Target, a glutaredoxin domain-containing protein from Clostridia: MIKIYSTSWCPACIKAKRFFDMKGWNYEEINVADKHEDREEVFKVSGQRTVPVVDVNGEIIVGFDKKAIEVAFNK

Starting antibody Fv: VH: QVHLVQSGAEVKEPGSSVTVSCKASGGSFKYLIVSWVRQAPGQGLEWMGGIDVMLDETTSAQRFQGRVTFTADESTTTVYMDLSSLRSDDTAVYYCARGRFLRPKKGGRVILVGLDSWGQGTLVTVSS VL: EIVMTQSPATLSLSSGERATLSCRASRSVGTALAWYQQKPGQAPRLLIYDASTRATGFSARFAGSGSGTEFTLTISSLQSEDSAIYYCQQVLPGLGGTFGQGTKVEIK

Modelled complex:
Amino acid sequence: MIKIYSTSWCPACIKAKRFFDMKGWNYEEINVADKHEDREEVFKVSGQRTVPVVDVNGEIIVGFDKKAIEVAFNK
Amino acid sequence: QVHLVQSGAEVKEPGSSVTVSCKASGGSFKYLIVSWVRQAPGQGLEWMGGIDVMLDETTSAQRFQGRVTFTADESTTTVYMDLSSLRSDDTAVYYCARGRFLRPKKGGRVILVGLDSWGQGTLVTVSS
Amino acid sequence: EIVMTQSPATLSLSSGERATLSCRASRSVGTALAWYQQKPGQAPRLLIYDASTRATGFSARFAGSGSGTEFTLTISSLQSEDSAIYYCQQVLPGLGGTFGQGTKVEIK
């Protein structure tokens, strides 16, 4: 289960989502520009407010870090 | 619709290198995925690898690892394949082709379409 | 690595006949399977994607079917312009992947 906290205009978020698409990985997108509560949830889960934040089965990865995401997915 | 135009035919000596270019037009270059496929005379299609321009990621088929490099130049909307240490069995027509996928809608399954636009091919002849 | 095996190697038929081409994957590929048509001296053309969806520009005479490990391309009424080599390809992430060795379709 992958969750991504993102905005539609963020270049790193766009790259991350494309990376998931190319892997055939399903994900849930939480667009933080749409809801104030989602912005605070980014801070709660990651300790900072920048996007993307990727949650792979509970493992939190800040930014688009392909290697870290792949390692977390393959656990 | 993307159009791919490749560089002209090459004749090479064993042990040398070749660069084949593939100029793209008619789409957004940064969103391109380009695969390279070769075909020796009278033989089938062989996937060599490719480049995802957006992700700046390359993949090579195991047979070509260490000998092939794929690069992209956004300013000229051109991708390149460099093949080194040429030998006579590298004589082939080399194609670039655009890879495409579809995400039909939110929550929909990604469809991997494949190679839906091909360059005209570049004959590389390595003298025996 | 997934091996794609096509049969027959050559299919020699009369005009108007039904052609059936087979493609087998060594492991399940779901529906991530494409077919290509290649005529002499030309680049291949994408014919079928996602196992059964026909690409733009091909007649309804072409139909793809199958999933998992076994796939079929059918040409319902063979025309002279259908003489070509047909390749299947398992479509991987990054949109590359292994090709079958091809089936040559020719008109007697």
């Amino acid at each position: 289960m992958i969750k991504i906290y993102s905005t539609s205009w963020c270049p790193a978020c766009i790259k991350a989502k494309r990376f998931f698409d190319m892997k055939g990985w399903n994900y849930e997108e939480i667009n933080v520009a749409d809801k104030h509560e989602d912005r605070e949830e980014v801070f709660k889960v990651s300790g900072q407010r920048t996007v993307p934040v990727v949650d792979v089965n509970g493992e939190i990865i800040v930014g688009f870090d392909k290697k870290a995401i792949e390692v977390a997915f393959n656990k | 619709q993307v159009h791919l135009v490749q560089s002209g035919a090459e004749v090479k000596e064993p042990g040398s290198s070749v660069t084949v270019s593939c100029k793209a037009s008619g789409g957004s270059f940064k969103y391109l995925i380009v695969s390279w496929v070769r075909q020796a005379p009278g033989q089938g299609l062989e996937w060599m690898g490719g480049i995802d321009v957006m992700l700046d990621e390359t993949t090579s088929a195991q047979r070509f690892q260490g000998r092939v490099t794929f690069t992209a130049d956004e300013s000229t909307t051109t991708v390149y394949m460099d093949l080194s240490s040429l030998r006579s069995d590298d004589t082939a027509v080399y194609y670039c082709a655009r890879g495409r996928f579809l995400r039909p809608k939110k929550g929909g399954r990604v469809i991997l379409v494949g190679l839906d636009s091909w360059g005209q091919g570049t004959l590389v002849t390595v003298s025996s | 690595e997934i091996v794609m095996t096509q049969s027959p190697a050559t299919l020699s038929l009369s005009s108007g006949e039904r052609a059936t081409l087979s493609c087998r994957a060594s492991r399940s590929v779901g529906t991530a399977l494409a077919w290509y048509q290649q005529k002499p001296g030309q680049a291949p053309r994408l014919l079928i994607y996602d196992a059964s969806t026909r690409a733009t520009g091909f007649s309804a005479r072409f139909a793809g079917s199958g999933s998992g490990t076994e796939f079929t391309l059918t040409i319902s009424s063979l025309q002279s312009e259908d003489s070509a080599i047909y390749y299947c390809q398992q479509v991987l992430p990054g949109l590359g992947g292994t090709f079958g060795q091809g089936t040559k379709v020719e008109i007697k």

The site is mostly helical, spanning target Ile14 to Lys23 and Lys66, with Gly24, Tyr27 and Phe64 in loops. Numbering is sequential along each chain, and contact partners belong to the target unless an antibody chain is named. All structures and binding outcomes here are computer predictions, not measurements.

## Candidate 1

Problem: What does heavy-chain L32D+D52W do? Leu32 grazes Arg18, while Asp52 in CDR-H2 forms a salt bridge with it.

Solution: The pair is predicted to be harmful, and no reliable pose emerges. Tryptophan cannot replace the lost charge pairing, a possible cause.

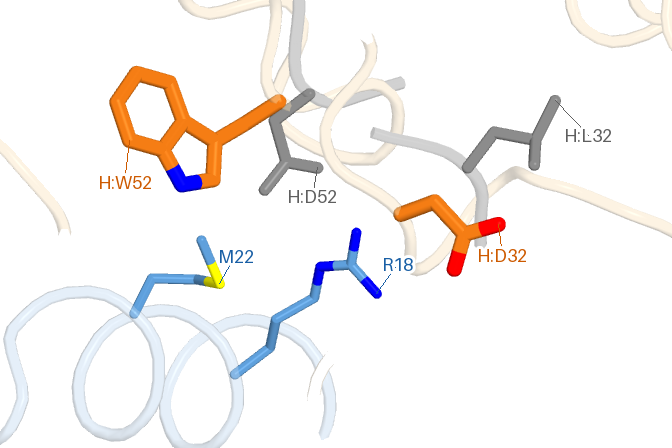
Heavy-chain L32D+D52W overlaid on the earlier pose near Arg18 and Met22, with old side chains gray, new ones orange and target residues blue. Here and below, any dashes link polar atoms that lie close in one sampled model; the text goes by what most predictions agree on, which may be fewer bonds.

## Candidate 2

Problem: How does heavy-chain I33V+L55Y+R103Q fare? Ile33 contacts Arg18 and Met22, and Leu55 lies against Lys15, Arg18, Phe19 and Phe64. Arg103 pairs with Asp21 and touches Tyr27.

Solution: It is computed to be unfavorable, with an uncertain placement. Tyrosine may crowd its patch, and glutamine forfeits a charge.

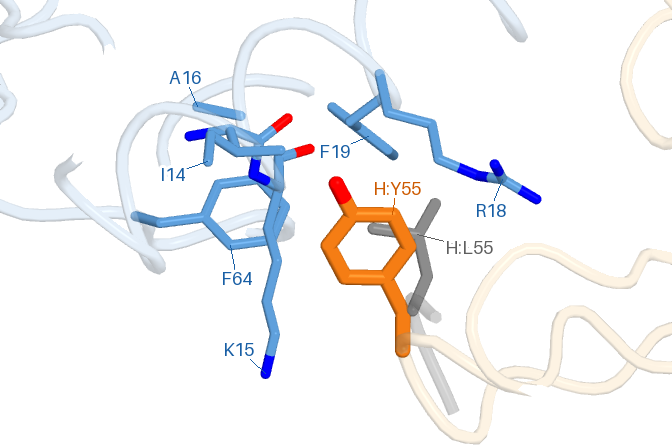
Heavy-chain L55Y overlaid on the earlier pose near Lys15, Arg18, Phe19 and Phe64.

## Candidate 3

Problem: What follows from heavy-chain D52S+R103F, which replaces the salt-bridge partners of Arg18 and Asp21?

Solution: The modelled interaction gets weaker, and the pose is unresolved. Both replacements are neutral, suggesting that at least one bridge matters.

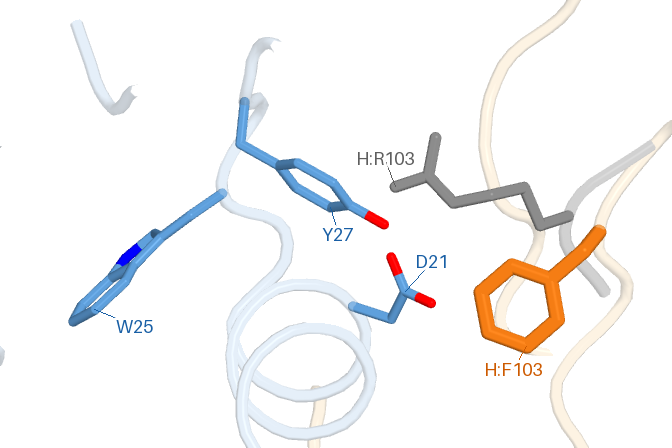
Heavy-chain R103F overlaid on the earlier pose near Asp21, Trp25 and Tyr27.

## Candidate 4

Problem: What about heavy-chain L55S+F101L with light-chain G94Y? Leu55 covers the Phe19 patch, Phe101 contacts Arg18, Asp21 and Met22, and Gly94 brushes Met22.

Solution: These mutations are expected to reduce affinity. No dependable pose remains, perhaps because serine offers little nonpolar surface or tyrosine needs too much room.

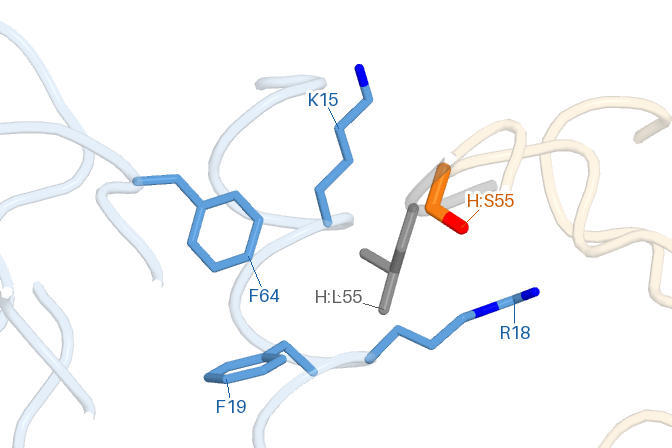
Heavy-chain L55S beside Lys15, Arg18, Phe19 and Phe64.

## Candidate 5

Problem: What does light-chain P93N+L95F do in CDR-L3? Both original residues rest on Met22, and Pro93 also meets Lys23.

Solution: The pair is predicted to be advantageous and becomes the incumbent. Phe95 retains Met22, which Asn93 only skims. Heavy-chain Asp52 gains Met22, heavy-chain Leu112 gains Gly24, and heavy-chain Val110 makes a backbone hydrogen bond to Asn26. The benefit may come from the whole interface settling differently.

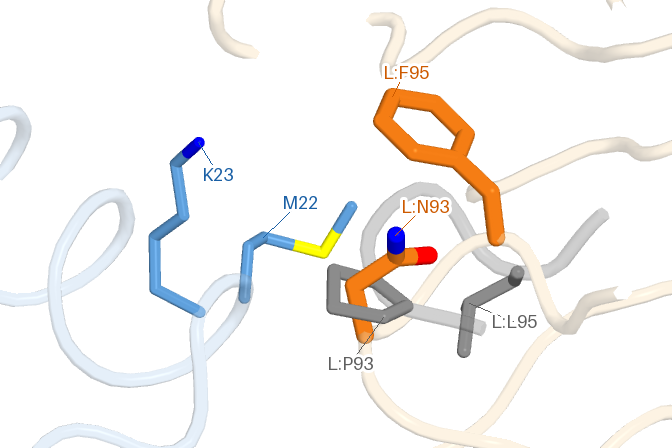
Light-chain P93N+L95F beside Met22 and Lys23.

## Candidate 6

Problem: How does heavy-chain L55I+E57L fare? Leu55 contacts Lys15, Arg18 and Phe19, while Glu57 forms a salt bridge with Lys66.

Solution: The modelled interaction gets stronger, making this the incumbent. Ile55 keeps those contacts, Leu57 reaches Phe19, and Ile55 and heavy-chain Asp56 make backbone hydrogen bonds to Lys66. These gains apparently outweigh losing the bridge and some contacts elsewhere, including the Asn26 bond.

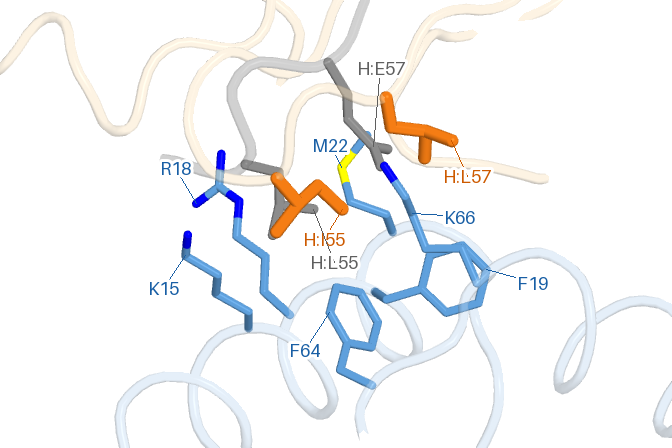
Heavy-chain L55I+E57L near Phe19, Met22, Phe64 and Lys66.

## Candidate 7

Problem: What follows from heavy-chain I33F+D52E? Both existing residues touch Met22; Ile33 also contacts Arg18, with which Asp52 pairs.

Solution: This is computed to be unfavorable, although those contacts survive and neighbors gain others. The contacts leave the result unexplained, but the larger side chains may fit less comfortably.

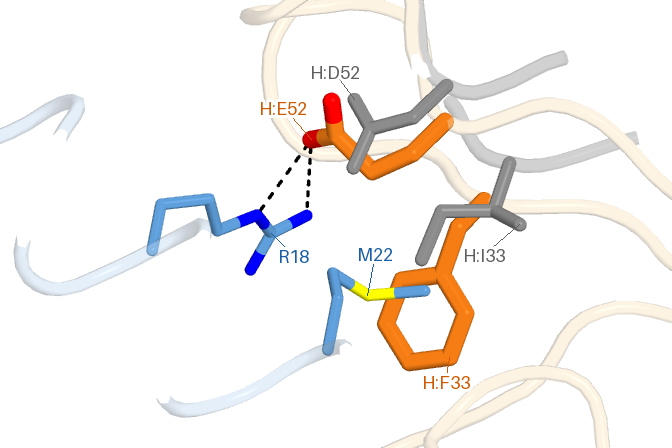
Heavy-chain I33F+D52E beside Arg18 and Met22.

## Candidate 8

Problem: What about heavy-chain L32Q+L57N? Leu32 lightly touches Arg18, and Leu57 sits against Phe19.

Solution: The prediction is that the pair is damaging. Gln32 still grazes Arg18, while Asn57 trades Phe19 for a hydrogen bond to Lys66. The backbone bonds from heavy-chain Ile55 and Asp56 disappear, so the exchange is probably a poor one.

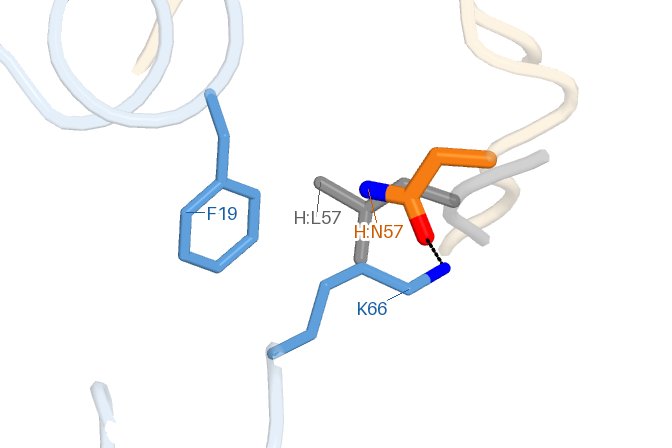
Heavy-chain L57N beside Phe19 and Lys66.

## Candidate 9

Problem: How does heavy-chain D52F with light-chain G94V+F95I fare? Asp52 pairs with Arg18, Gly94 shares a backbone hydrogen bond with Met22, and Asp52 and Phe95 contact Met22.

Solution: Affinity is expected to fall sharply, with no trustworthy pose. Removing the acid is one plausible cause, though the light-chain mutations may contribute.

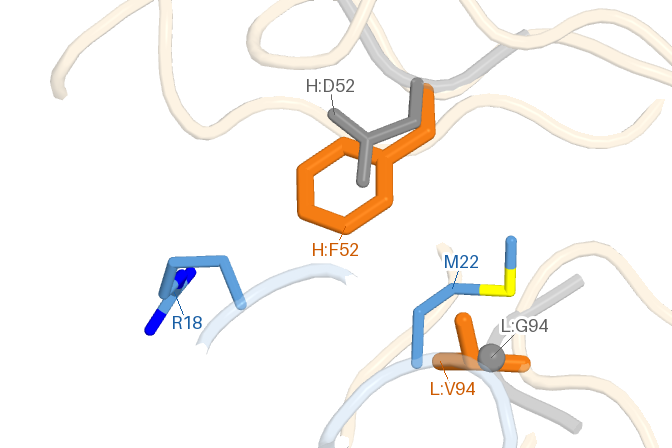
Heavy-chain D52F and light-chain G94V near Arg18 and Met22.

## Candidate 10

Problem: What does heavy-chain F101L+L112V with light-chain G94P do? Phe101 contacts Asp21 and Met22, Leu112 skims both and Gly24, and Gly94 hydrogen-bonds to Met22.

Solution: The set is predicted to be tolerated, without gain, so the incumbent stays. Leu101 only brushes Met22 and Val112 makes no lasting contact. Pro94, lacking a backbone NH, leans on Met22 instead. Added packing by heavy-chain Met54 and Ile55 may compensate.

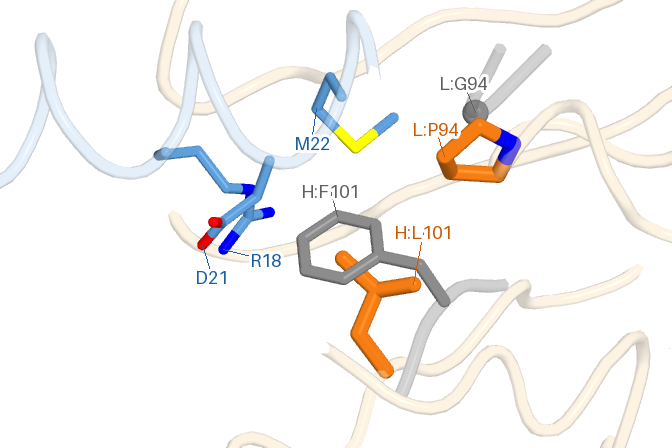
Heavy-chain F101L and light-chain G94P near Arg18, Asp21 and Met22.

## Candidate 11

Problem: What follows from heavy-chain I55V+L57I with light-chain F95Y? Ile55 contacts Lys15, Arg18 and Phe19 and bonds to Lys66. Leu57 touches Phe19, and Phe95 touches Met22.

Solution: The modelled interaction gets much weaker. Tyr95 keeps Met22 and Ile57 contacts Phe19 and Lys66, but Val55 loses Phe19, and both backbone bonds to Lys66 vanish. Exact side-chain shape seems to matter in CDR-H2.

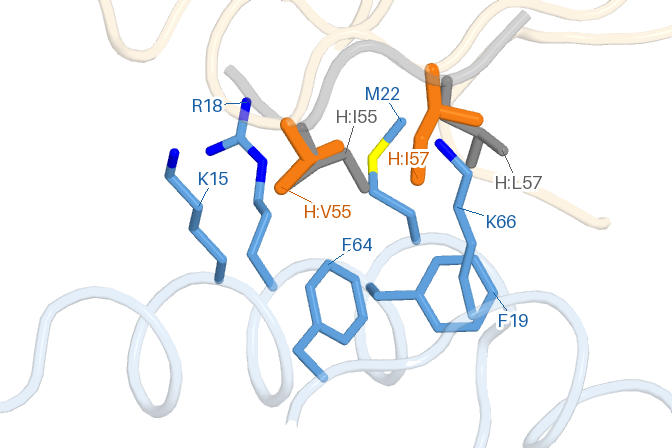
Heavy-chain I55V+L57I near Lys15, Arg18, Phe19 and Lys66.

## Candidate 12

Problem: What about heavy-chain I33L+D52N+R103K? Ile33 contacts Arg18 and Met22, Asp52 pairs with Arg18, and Arg103 pairs with Asp21.

Solution: The trio is predicted to be very harmful, leaving the placement uncertain. Lysine preserves a charge but asparagine does not, again casting suspicion on position 52.

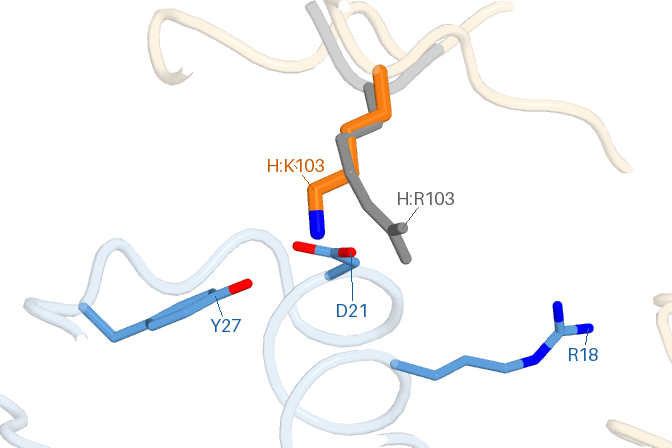
Heavy-chain R103K overlaid on the earlier pose near Arg18, Asp21 and Tyr27.

## Candidate 13

Problem: How does heavy-chain L112R with light-chain N93I+F95G fare? Leu112 grazes Asp21, Met22 and Gly24, Asn93 grazes Met22 and Lys23, and Phe95 rests on Met22.

Solution: This combination is expected to enhance affinity and becomes the incumbent. Arg112 hydrogen-bonds to the Asp21 backbone, while Ile93 and Gly95 touch the target only lightly. Heavy-chain Met54 gains Ile14 and Lys15, and heavy-chain Asp52 adds packing against Arg18. Arginine's reach and glycine's small size may both help.

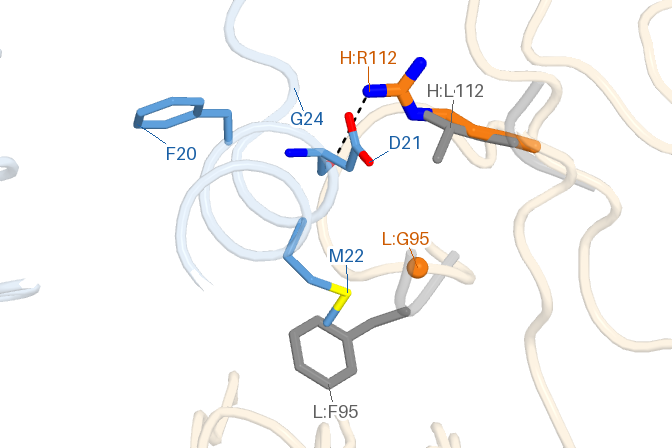
Heavy-chain L112R and light-chain F95G near Asp21, Met22 and Gly24, with the old binder overlaid on the new pose.

## Candidate 14

Problem: What does heavy-chain Y31D+L102E do? Tyr31 makes a backbone hydrogen bond to Arg18, and Leu102 has no consistent contact.

Solution: The pair is predicted to be harmless but no improvement, and is not kept. Asp31 preserves the bond and Glu102 stays unengaged, so these side chains probably matter little.

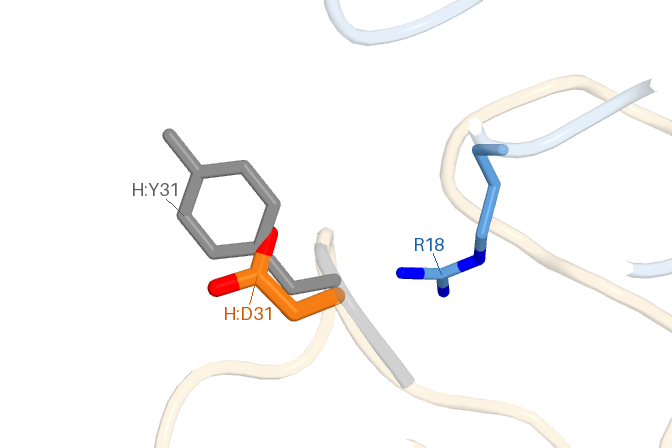
Heavy-chain Y31D beside Arg18.

## Candidate 15

Problem: What follows from heavy-chain D52N with light-chain G95A? Asp52 pairs with Arg18 and contacts Met22, which Gly95 brushes.

Solution: The outcome is computed to be strongly unfavorable. The pose changes, placing Asn52 against Phe43 and leaving Ala95 unengaged. Asparagine resembles aspartate in shape, so the missing charge is a likely cause, though alanine may share responsibility.

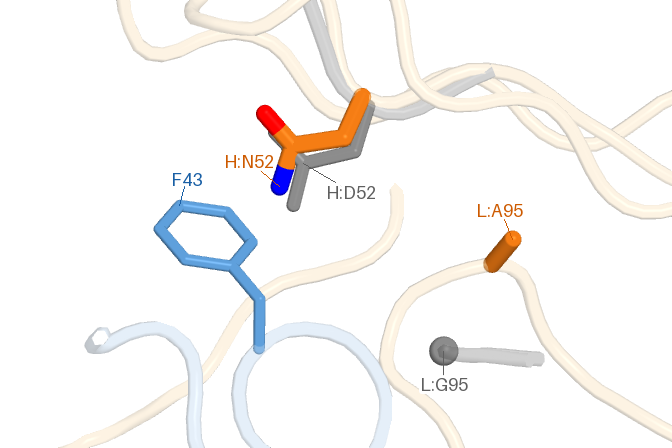
Heavy-chain D52N and light-chain G95A with Phe43 drawn, the old binder overlaid on the new pose.

## Candidate 16

Problem: What about heavy-chain M54I+L57E with light-chain G95L? Met54 contacts Ile14, Lys15 and Arg18, Leu57 contacts Phe19 and Met22, and Gly95 skims Met22.

Solution: Predicted affinity drops steeply, and no credible pose emerges. A charge beside Phe19, branching at 54 or added bulk at 95 could each contribute.

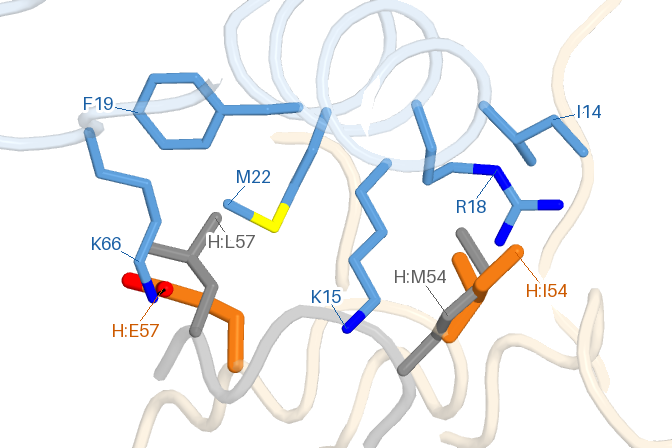
Heavy-chain M54I+L57E near Ile14, Arg18, Phe19, Met22 and Lys66.

## What the target wants

Candidate 13 is the overall best, carrying heavy-chain L55I+E57L+L112R and light-chain P93I+L95G. It is computed to be far more favorable than the start, with a confidently modelled interface.

Final sequence: VH: QVHLVQSGAEVKEPGSSVTVSCKASGGSFKYLIVSWVRQAPGQGLEWMGGIDVMIDLTTSAQRFQGRVTFTADESTTTVYMDLSSLRSDDTAVYYCARGRFLRPKKGGRVIRVGLDSWGQGTLVTVSS VL: EIVMTQSPATLSLSSGERATLSCRASRSVGTALAWYQQKPGQAPRLLIYDASTRATGFSARFAGSGSGTEFTLTISSLQSEDSAIYYCQQVLIGGGGTFGQGTKVEIK

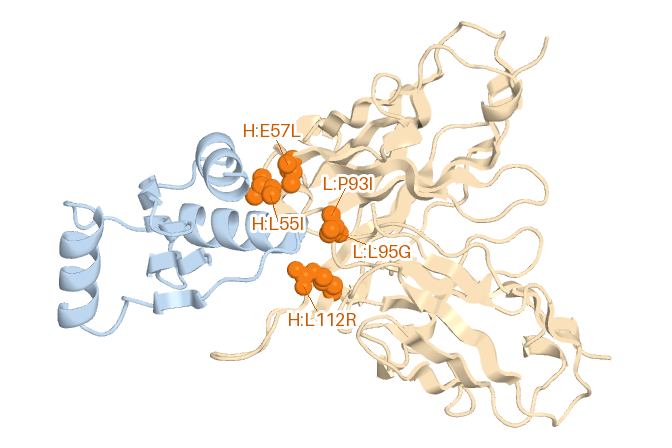
The final complex, target pale blue and binder pale orange, with side chains that differ from the start as orange spheres.

The predictions favor charged partners for Arg18 and Asp21: heavy-chain Asp52 and Arg103, with heavy-chain Arg112 reaching the Asp21 backbone. Between Ile14 and Met22 they favor nonpolar packing from heavy-chain Ile33, Met54, Ile55, Leu57 and Phe101, with backbone bonds from heavy-chain 55 and 56 to Lys66. Light-chain Gly94 bonds to Met22, and glycine suits light-chain 95 in the final setting. Heavy-chain 31 and 102 appear permissive.

The predictions argue against replacing heavy-chain Asp52, even with glutamate, or heavy-chain Arg103, and against trading the final packing around Phe19 for smaller or polar side chains. Because mutations always come in groups, each single-position preference remains an inference.